The target was a bacterial CRM domain-containing protein.

Target sequence: MPLTKKQIRQLKSLVHHLNPVVIIGQNGLTDAVINEIDITLNTHELVKIRLNGGDRDERQAMIDSICSRCSAELVQSIGHVAAFYRRNPDNPVISLAQD

Starting antibody Fv, numbered sequentially along each chain: VH: QVQLVQSGAEVKKPGSSVKVSCKASGGTFSDQGNHWVRQAPGQGLEWMGGILPIYGRIDYNQRFKGRVTITADESTSTAYMELSSLRSEDTAVYYCARGGGLDIPPNGLGYWGQGTLVTVSS VL: DIVMTQTPLSLSVTPGQPASISCRSSQSLVDDDGDSFLHWYLQKPGQSPQLLIYFASDRASGVPDRFSGSGSGTDFTLKISRVEAEDVGVYYCMQNFDLPFTFGQGTKLEIK

Predicted structure:
């Protein structure tokens, strides 16, 4: 289910409190890094990632790859930092706002 | 509705510490930031720090470096702020505040406690 | 730290007349979605602050539509189309774009 604008704004308020996972270019998006992101999303439902290296198109490709490979939704992107959300229906930790 | 109820006013001597509590009811507790803002008499608002309980993340305003400790007890839905080495200029009203829970708006400091006056005098 | 500068610091208004308060930040508060992390609060005499406007332009629940916010990036305005006696107090802008969160100095609104 896509996030609503209200839910995205809710999640943005939590992003200040996250420490990023650092990624260096697309070559840095290894299976090990993807597994780390997956574990973080299962535990916290929210992850912040620093996309070092690459131009704007390469950063967008990394964002798209993370969304696809982790079944996650983009919450926020500011420069070289992006935050992603994935609900864990078995153990949810964030109570998303409802319309 | 989210409600924040703070502990009562305190009179303290210089050099001592104060611990103010903020009990939340309504809405969710652990997935929202719990913030502390103070206001000296006749002055503006100053953010002191905040805690996000589900991740254990605590952020402090560096102006209070080493003197402020913020904690939360998820089982009682209560946040705490302790200010040590008190001085007369710490005389202020101390507010707790939260972002929105299940209500909109989820961002900003949408819910505020009633404030706790801390008076520091000899 | 992001410095928030409000003007004017004091405002005396005849009931029914408009009021306008400016807030300027020392750096941009806007993210890639176009959300400006700028919020407005009113502190009525003897009360806690209350949220009026969030994300520069959205009114909080229960806030009358005579209150409006505008601006993006670094320059923001709170307008009251027709000031009423209940609007007296001190108005603050606040940013939560980056830590530490910071407030403007406040604008005291009084009725003539």
């Amino acid at each position: 289910m896509p996030l609503t604008k209200k839910q995205i704004r809710q999640l943005k308020s939590l992003v200040h409190h996250l420490n990023p996972v650092v990624i260096i270019g697309q070559n840095g998006l290894t299976d090990a890094v993807i597994n780390e992101i997956d574990i973080t999303l299962n535990t916290h439902e929210l992850v912040k990632i620093r996309l070092n290296g690459g131009d704007r198109d390469e950063r967008q490709a990394m964002i798209d790859s993370i969304c696809s490979r982790c079944s996650a939704e983009l919450v926020q992107s500011i420069g070289h930092v992006a935050a992603f959300y994935r609900r864990n229906p078995d153990n949810p930790v964030i109570s998303l706002a409802q319309d | 509705q989210v409600q924040l109820v703070q502990s009562g006013a305190e009179v303290k001597k210089p050099g001592s510490s104060v611990k103010v509590s903020c009990k939340a009811s309504g809405g969710t507790f652990s997935d929202q930031g719990n913030h502390w803002v103070r206001q000296a008499p006749g002055q503006g608002l100053e953010w002191m720090g905040g805690i996000l309980p589900i991740y254990g993340r605590i952020d402090y305003n560096q102006r209070f470096k080493g003197r402020v400790t913020i904690t939360a007890d998820e089982s009682t839905s209560t946040a705490y702020m302790e200010l040590s080495s008190l001085r007369s200029e710490d005389t202020a009203v101390y507010y707790c505040a939260r972002g929105g829970g299940l209500d909109i708006p989820p961002n900003g400091l949408g819910y505020w406690g009633q404030g706790t006056l801390v008076t520091v005098s000899s | 730290d992001i410095v928030m500068t409000q003007t004017p610091l004091s405002l005396s208004v005849t009931p029914g007349q408009p009021a306008s308060i400016s807030c300027r930040s020392s750096q941009s508060l806007v993210d890639d979605d176009g959300d400006s992390f700028l919020h407005w609060y009113l502190q009525k005499p003897g009360q806690s602050p209350q949220l009026l406007i969030y994300f520069a332009s959205d009114r909080a629940s229960g806030v009358p539509d005579r209150f409006s916010g505008s601006g993006s990036g670094t320059d923001f305005t709170l307008k009251i189309s027709r000031v009423e006696a209940e609007d007296v107090g001190v108005y603050y802008c606040m940013q939560n774009f980056d830590l530490p969160f910071t407030f403007g100095q406040g604008t005291k609104l009084e009725i003539k």

Every structure and binding outcome here was predicted computationally, and none was measured.

The first round introduced VH Tyr55Phe/Asn107Arg and was predicted to be strongly deleterious against the starting design, which remained the reference. In CDR-H2, Tyr55 had rested against target Leu18 and His44 and hydrogen-bonded to the His44 backbone, while Asn107 in CDR-H3 had touched target Ser13. Phenylalanine lacks the hydroxyl, and arginine would bring positive charge toward an already basic helix. Either could have mattered, but the variant could not be placed reliably.

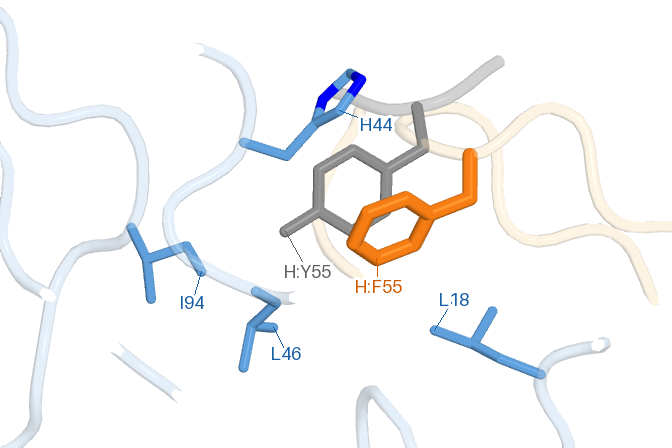
VH Tyr55Phe near target Leu18, His44, Leu46 and Ile94, with the old side chain gray, the new one orange and target residues blue. Each close-up shows one of several predicted models, with close polar atoms joined by dashes; some don't hold up in repeat predictions, and the text doesn't count them.

In round two, VL Asp31Asn/Tyr54His was predicted to destabilize the complex severely. Asp31 in CDR-L1 had formed a salt bridge with target Lys12, a hydrogen bond with Gln76 and a contact with Ile78, whereas framework Tyr54 had only grazed target Arg9. Losing the negative charge was a plausible cause, although no dependable model emerged and the mutations were not separated.

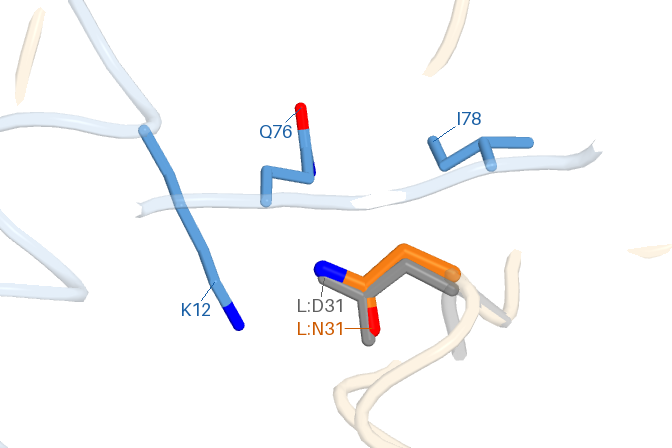
VL Asp31Asn laid onto the reference pose, beside target Lys12, Gln76 and Ile78.

Round three, VL Asp32Tyr/Asp33Asn, was predicted to be neutral. In CDR-L1, the tyrosine extended a contact with target Ser77 along the strand from Leu74 to Ser77, while the asparagine exchanged a salt bridge to target Lys12 for a hydrogen bond. Nearby, VL Asp31 lost its hold on target Gln76 and Ile78. Gains and losses may have cancelled, and neither mutation was kept.

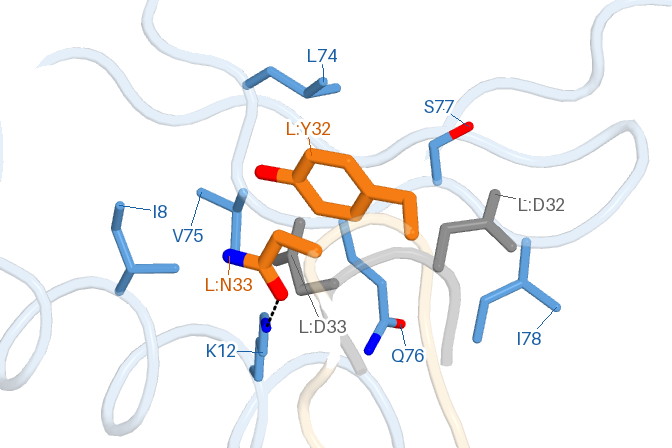
VL Asp32Tyr/Asp33Asn with target Ile8, Lys12 and Leu74 through Ile78.

VH Asp59Ser and VL Phe55Val came next and were predicted to be deleterious. Asp59 in CDR-H2 had hydrogen-bonded to target His17, and Phe55 in CDR-L2 had lain against target Arg9. The smaller replacements might have fallen short of these partners, but the variant's placement was too uncertain to tell.

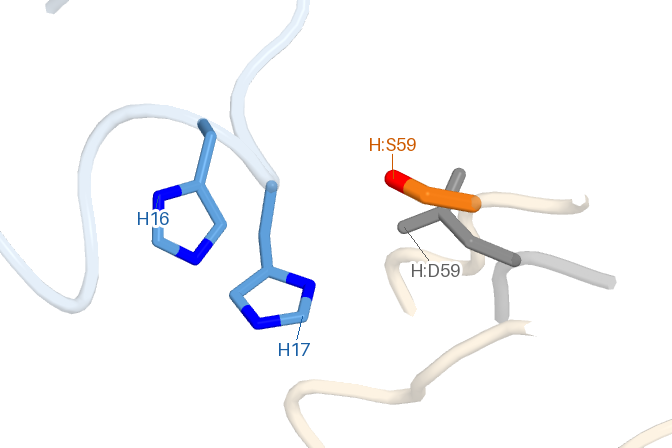
VH Asp59Ser beside target His16 and His17.

For VH Asn107Glu, in round five, the prediction was neutral. Glutamate sat against target Ser13 as asparagine had, so this CDR-H3 position tolerated an acid without gaining a salt bridge. Elsewhere, VH Asp31 added a hydrogen bond to target Ser95 and lost contact with Ile94. The reference stayed unchanged.

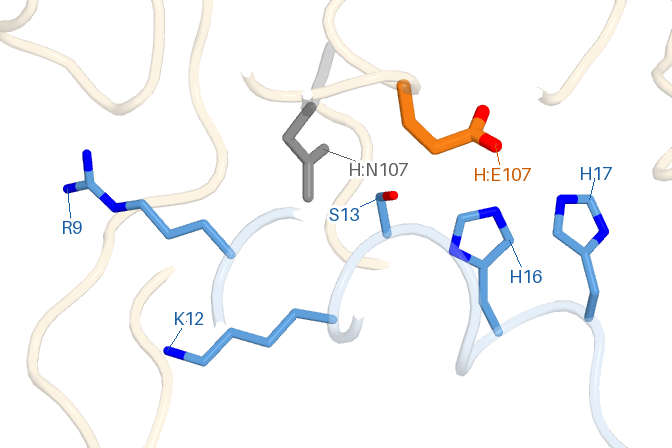
VH Asn107Glu with target Arg9, Lys12, Ser13, His16 and His17.

Round six tested VH Gly33Ala, which was predicted to stabilize the complex and became the new reference. Glycine at this CDR-H1 position had made no consistent target contact, whereas alanine packed against target His17. The added methyl group probably filled a small space beside the ring and may also have stiffened the loop. The gain came even though VH Asn107 lost its contact with target Ser13.

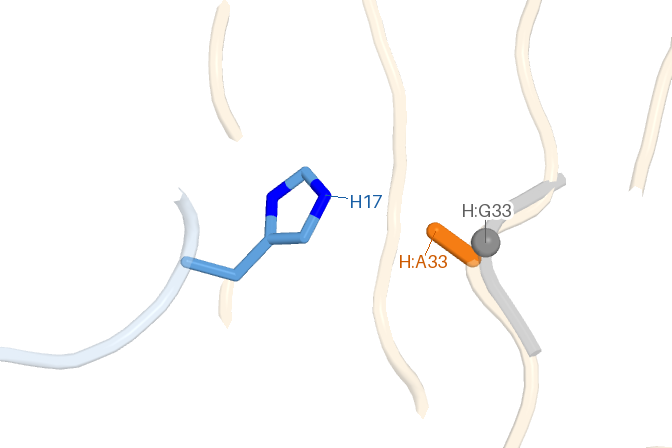
VH Gly33Ala next to target His17.

Pairing VH Pro106Gly with VL Asp35Phe in round seven was predicted to be highly deleterious. Pro106 in CDR-H3 had lain along target Lys6, Arg9 and Gln10, and Asp35 in CDR-L1 had formed salt bridges with target Arg9 and Lys12. No reliable arrangement was found for the variant. Glycine would loosen the loop and phenylalanine would remove a charge, so both could have undermined contact with the same helix.

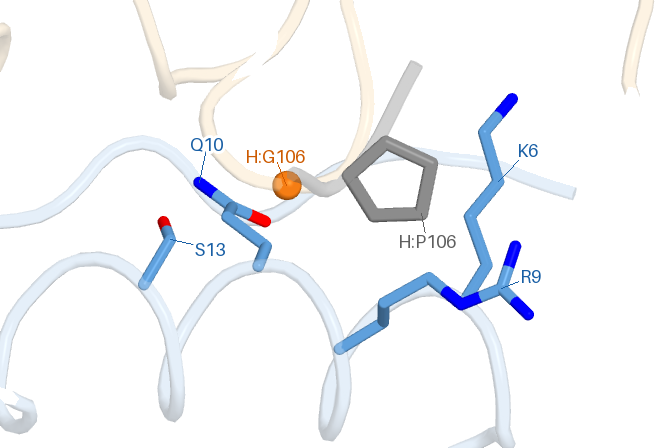
VH Pro106Gly with target Lys6, Arg9, Gln10 and Ser13.

In round eight, VL Asn96Gln was predicted to be neutral and was not retained. Both residues hydrogen-bonded to target His16 through the CDR-L3 backbone, which probably explained why a longer side chain mattered little. VH Asn107 also picked up a hydrogen bond to the backbone of target Arg9, without evident benefit.

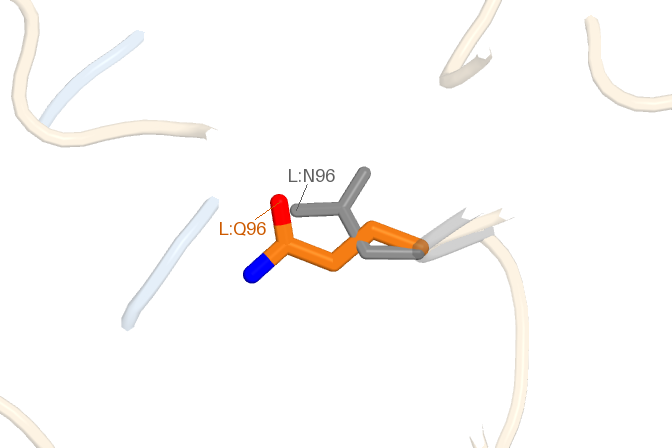
VL Asn96Gln, with no target residue close enough to be drawn.

Round nine combined VH Asp31Glu with VL Asp58Tyr, and a large destabilization was predicted. In CDR-H1, Asp31 had touched target Ile94 and hydrogen-bonded to the Ser95 backbone, while Asp58 in CDR-L2 had formed a salt bridge with target Arg9. Tyrosine could not supply that charge, and glutamate's extra length might have spoiled the hydrogen bond. Without a trustworthy model, the two explanations remained open.

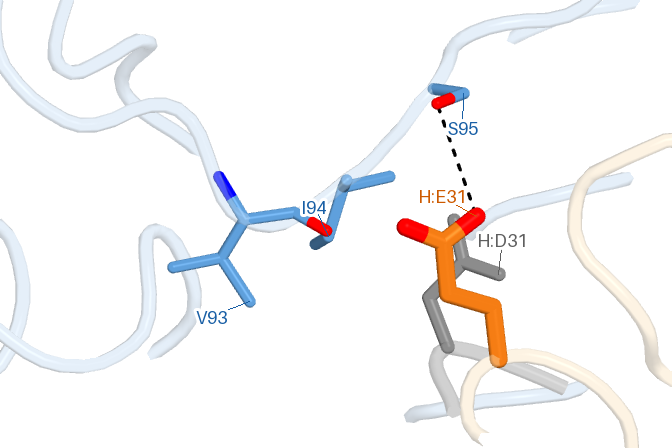
VH Asp31Glu near target Val93, Ile94 and Ser95.

VH Leu52Phe with VL Leu99His, the tenth round, was predicted to be deleterious. Leu52 in CDR-H2 had nestled against target Leu14 and His17, but phenylalanine merely brushed Leu18. In CDR-L3, histidine reached target His17 where leucine had skimmed His16. Although new contacts appeared elsewhere, VH Ala33 and VH Asp59 both lost target His17, suggesting that one or both new rings had disturbed the fit around it.

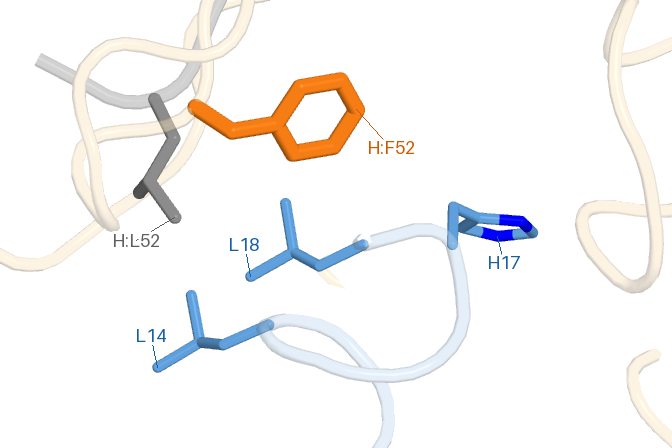
VH Leu52Phe with target Leu14, His17 and Leu18.

Round eleven brought VH Gly108Thr and VL Phe55Gln, which were predicted to destabilize the complex greatly. Gly108 in CDR-H3 had only just reached target Ser13, and VL Phe55 had covered target Arg9. The variant could not be positioned with confidence. Both replacements of VL Phe55 had now fared poorly, consistent with arginine favoring an aromatic face, though each had a companion mutation and threonine could itself have strained the loop.

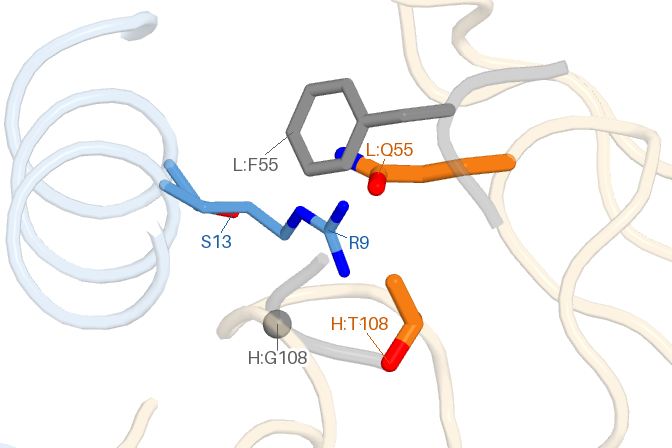
VL Phe55Gln and VH Gly108Thr with target Arg9 and Ser13.

The prediction for round twelve, VH Thr28His with VL Asp32Leu, was deleterious. In CDR-H1, histidine turned a glancing contact with target Ser95 into packing and a hydrogen bond. However, VL Asp32 had held target Ser77 through backbone and side-chain hydrogen bonds, and leucine only grazed that strand. VH Ala33 and VH Leu52 also lost target His17, and VH Pro106 lost Arg9. Since tyrosine had been tolerated at VL position 32, this wider loosening may have mattered more than losing the aspartate itself.

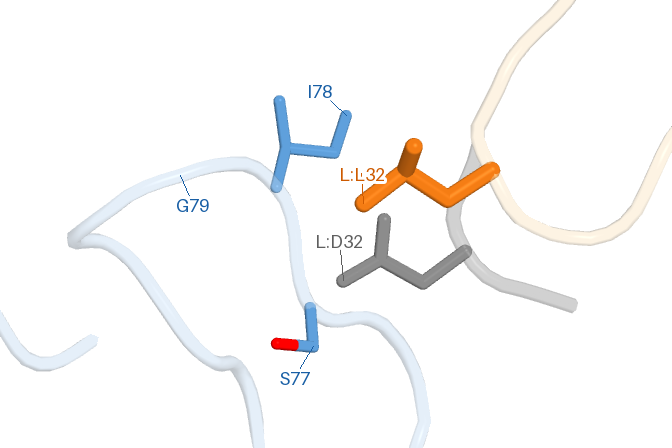
VL Asp32Leu beside target Ser77, Ile78 and Gly79.

In round thirteen, VH Ile104Ala and VL Asp35Phe were predicted to be strongly deleterious. Ile104 in CDR-H3 had made only marginal contact with target Lys6, while VL Asp35 had paired with target Arg9 and Lys12. As in round seven, a variant carrying VL Phe35 yielded no credible placement, which cast suspicion on the missing salt bridges.

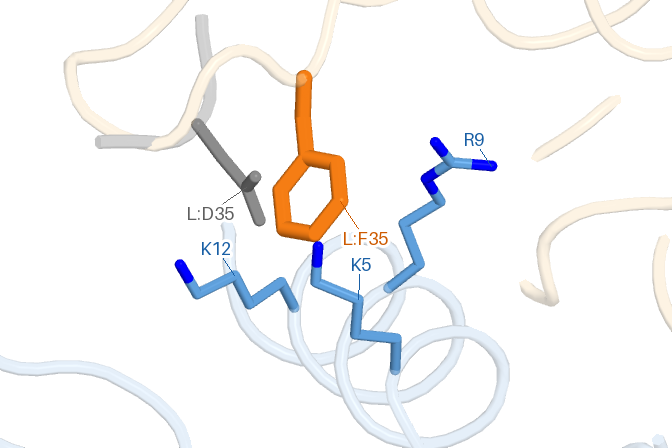
VL Asp35Phe with target Lys5, Arg9 and Lys12.

VH Ile104Ala/Gly110Ser followed in round fourteen, was predicted to be beneficial, and became the reference. Alanine grazed target Lys6 just as isoleucine had, and position 110, also in CDR-H3, had no lasting target contact before or after. The contacts did not explain the gain. The result did, however, point further to VL Asp35Phe as the previous round's problem.

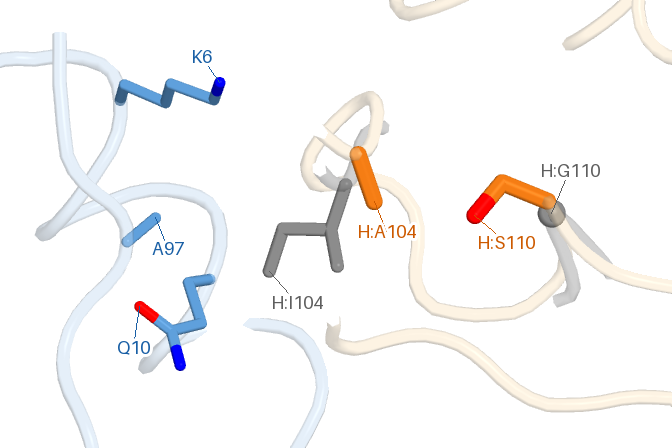
VH Ile104Ala/Gly110Ser with target Lys6, Gln10 and Ala97.

Round fifteen introduced VH Asp31Arg/Pro105Glu, a pair that was predicted to stabilize the complex and was carried forward. Arginine hydrogen-bonded to the backbone of target Val93, where aspartate had used that of Ser95. Neither residue at position 105 in CDR-H3 contacted the target consistently. The binder also shifted: VH Tyr55 met target His17, and VH Arg57 bonded to the target Leu18 backbone while approaching the like-charged Lys48. VH Leu52 left target Leu14, and the hydrogen bonds from VH Tyr55 to target His44 and VH Asp59 to target His17 disappeared. The benefit may have come from this repositioning and could not be assigned to either mutation.

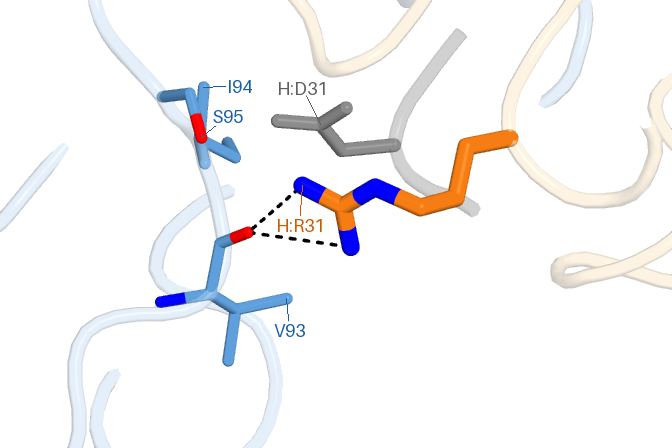
VH Asp31Arg near target Val93, Ile94 and Ser95.

The best design overall carried VH Asp31Arg/Gly33Ala/Ile104Ala/Pro105Glu/Gly110Ser with VL unchanged. Together these mutations were predicted to be strongly beneficial relative to the start, and the interface was modelled with moderate confidence.

Its sequence was: VH: QVQLVQSGAEVKKPGSSVKVSCKASGGTFSRQANHWVRQAPGQGLEWMGGILPIYGRIDYNQRFKGRVTITADESTSTAYMELSSLRSEDTAVYYCARGGGLDAEPNGLSYWGQGTLVTVSS VL: DIVMTQTPLSLSVTPGQPASISCRSSQSLVDDDGDSFLHWYLQKPGQSPQLLIYFASDRASGVPDRFSGSGSGTDFTLKISRVEAEDVGVYYCMQNFDLPFTFGQGTKLEIK

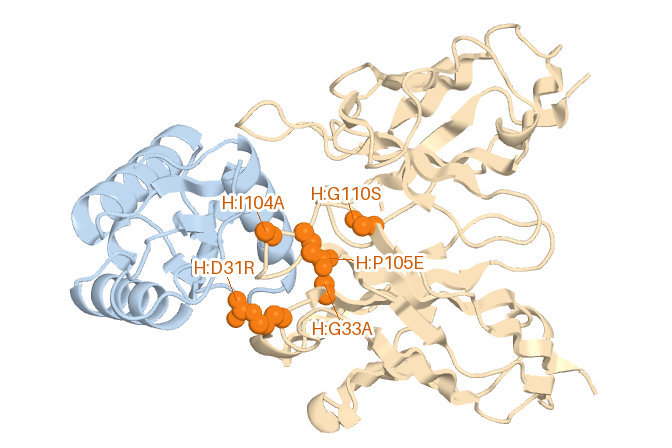
The whole final complex, with the target pale blue, the binder pale orange and side chains that differ from the start as orange spheres.

Against this target, the predictions favored acidic side chains facing the basic helix: VL Asp31, Asp33 and Asp35 around target Lys12, and VL Asp35 and Asp58 at target Arg9. Aromatic rings accompanied them, with VL Phe37 on target Lys12, VL Phe55 on Arg9, VL Phe101 on His16 and VL Phe97 on Ile78. Around target His17, the preferred arrangement was a small VH Ala33 and an aliphatic VH Leu52, flanked by VH Tyr55 and Arg57. In the best model, VH Arg31, Leu102, Asp103 and Ala104 engaged the target loop from Val93 to Ala97 through hydrogen bonds and nonpolar packing.

Only VH Gly33Ala was isolated as a predicted gain, and every unfavorable result came from a pair of mutations. With that caution, the predictions argued against removing the charge at VL positions 31, 35 or 58, removing the ring at VL position 55, or placing arginine at VH position 107 beside the basic helix. They favored keeping those charge pairs intact and fitting closely around target His17 without adding bulky side chains there.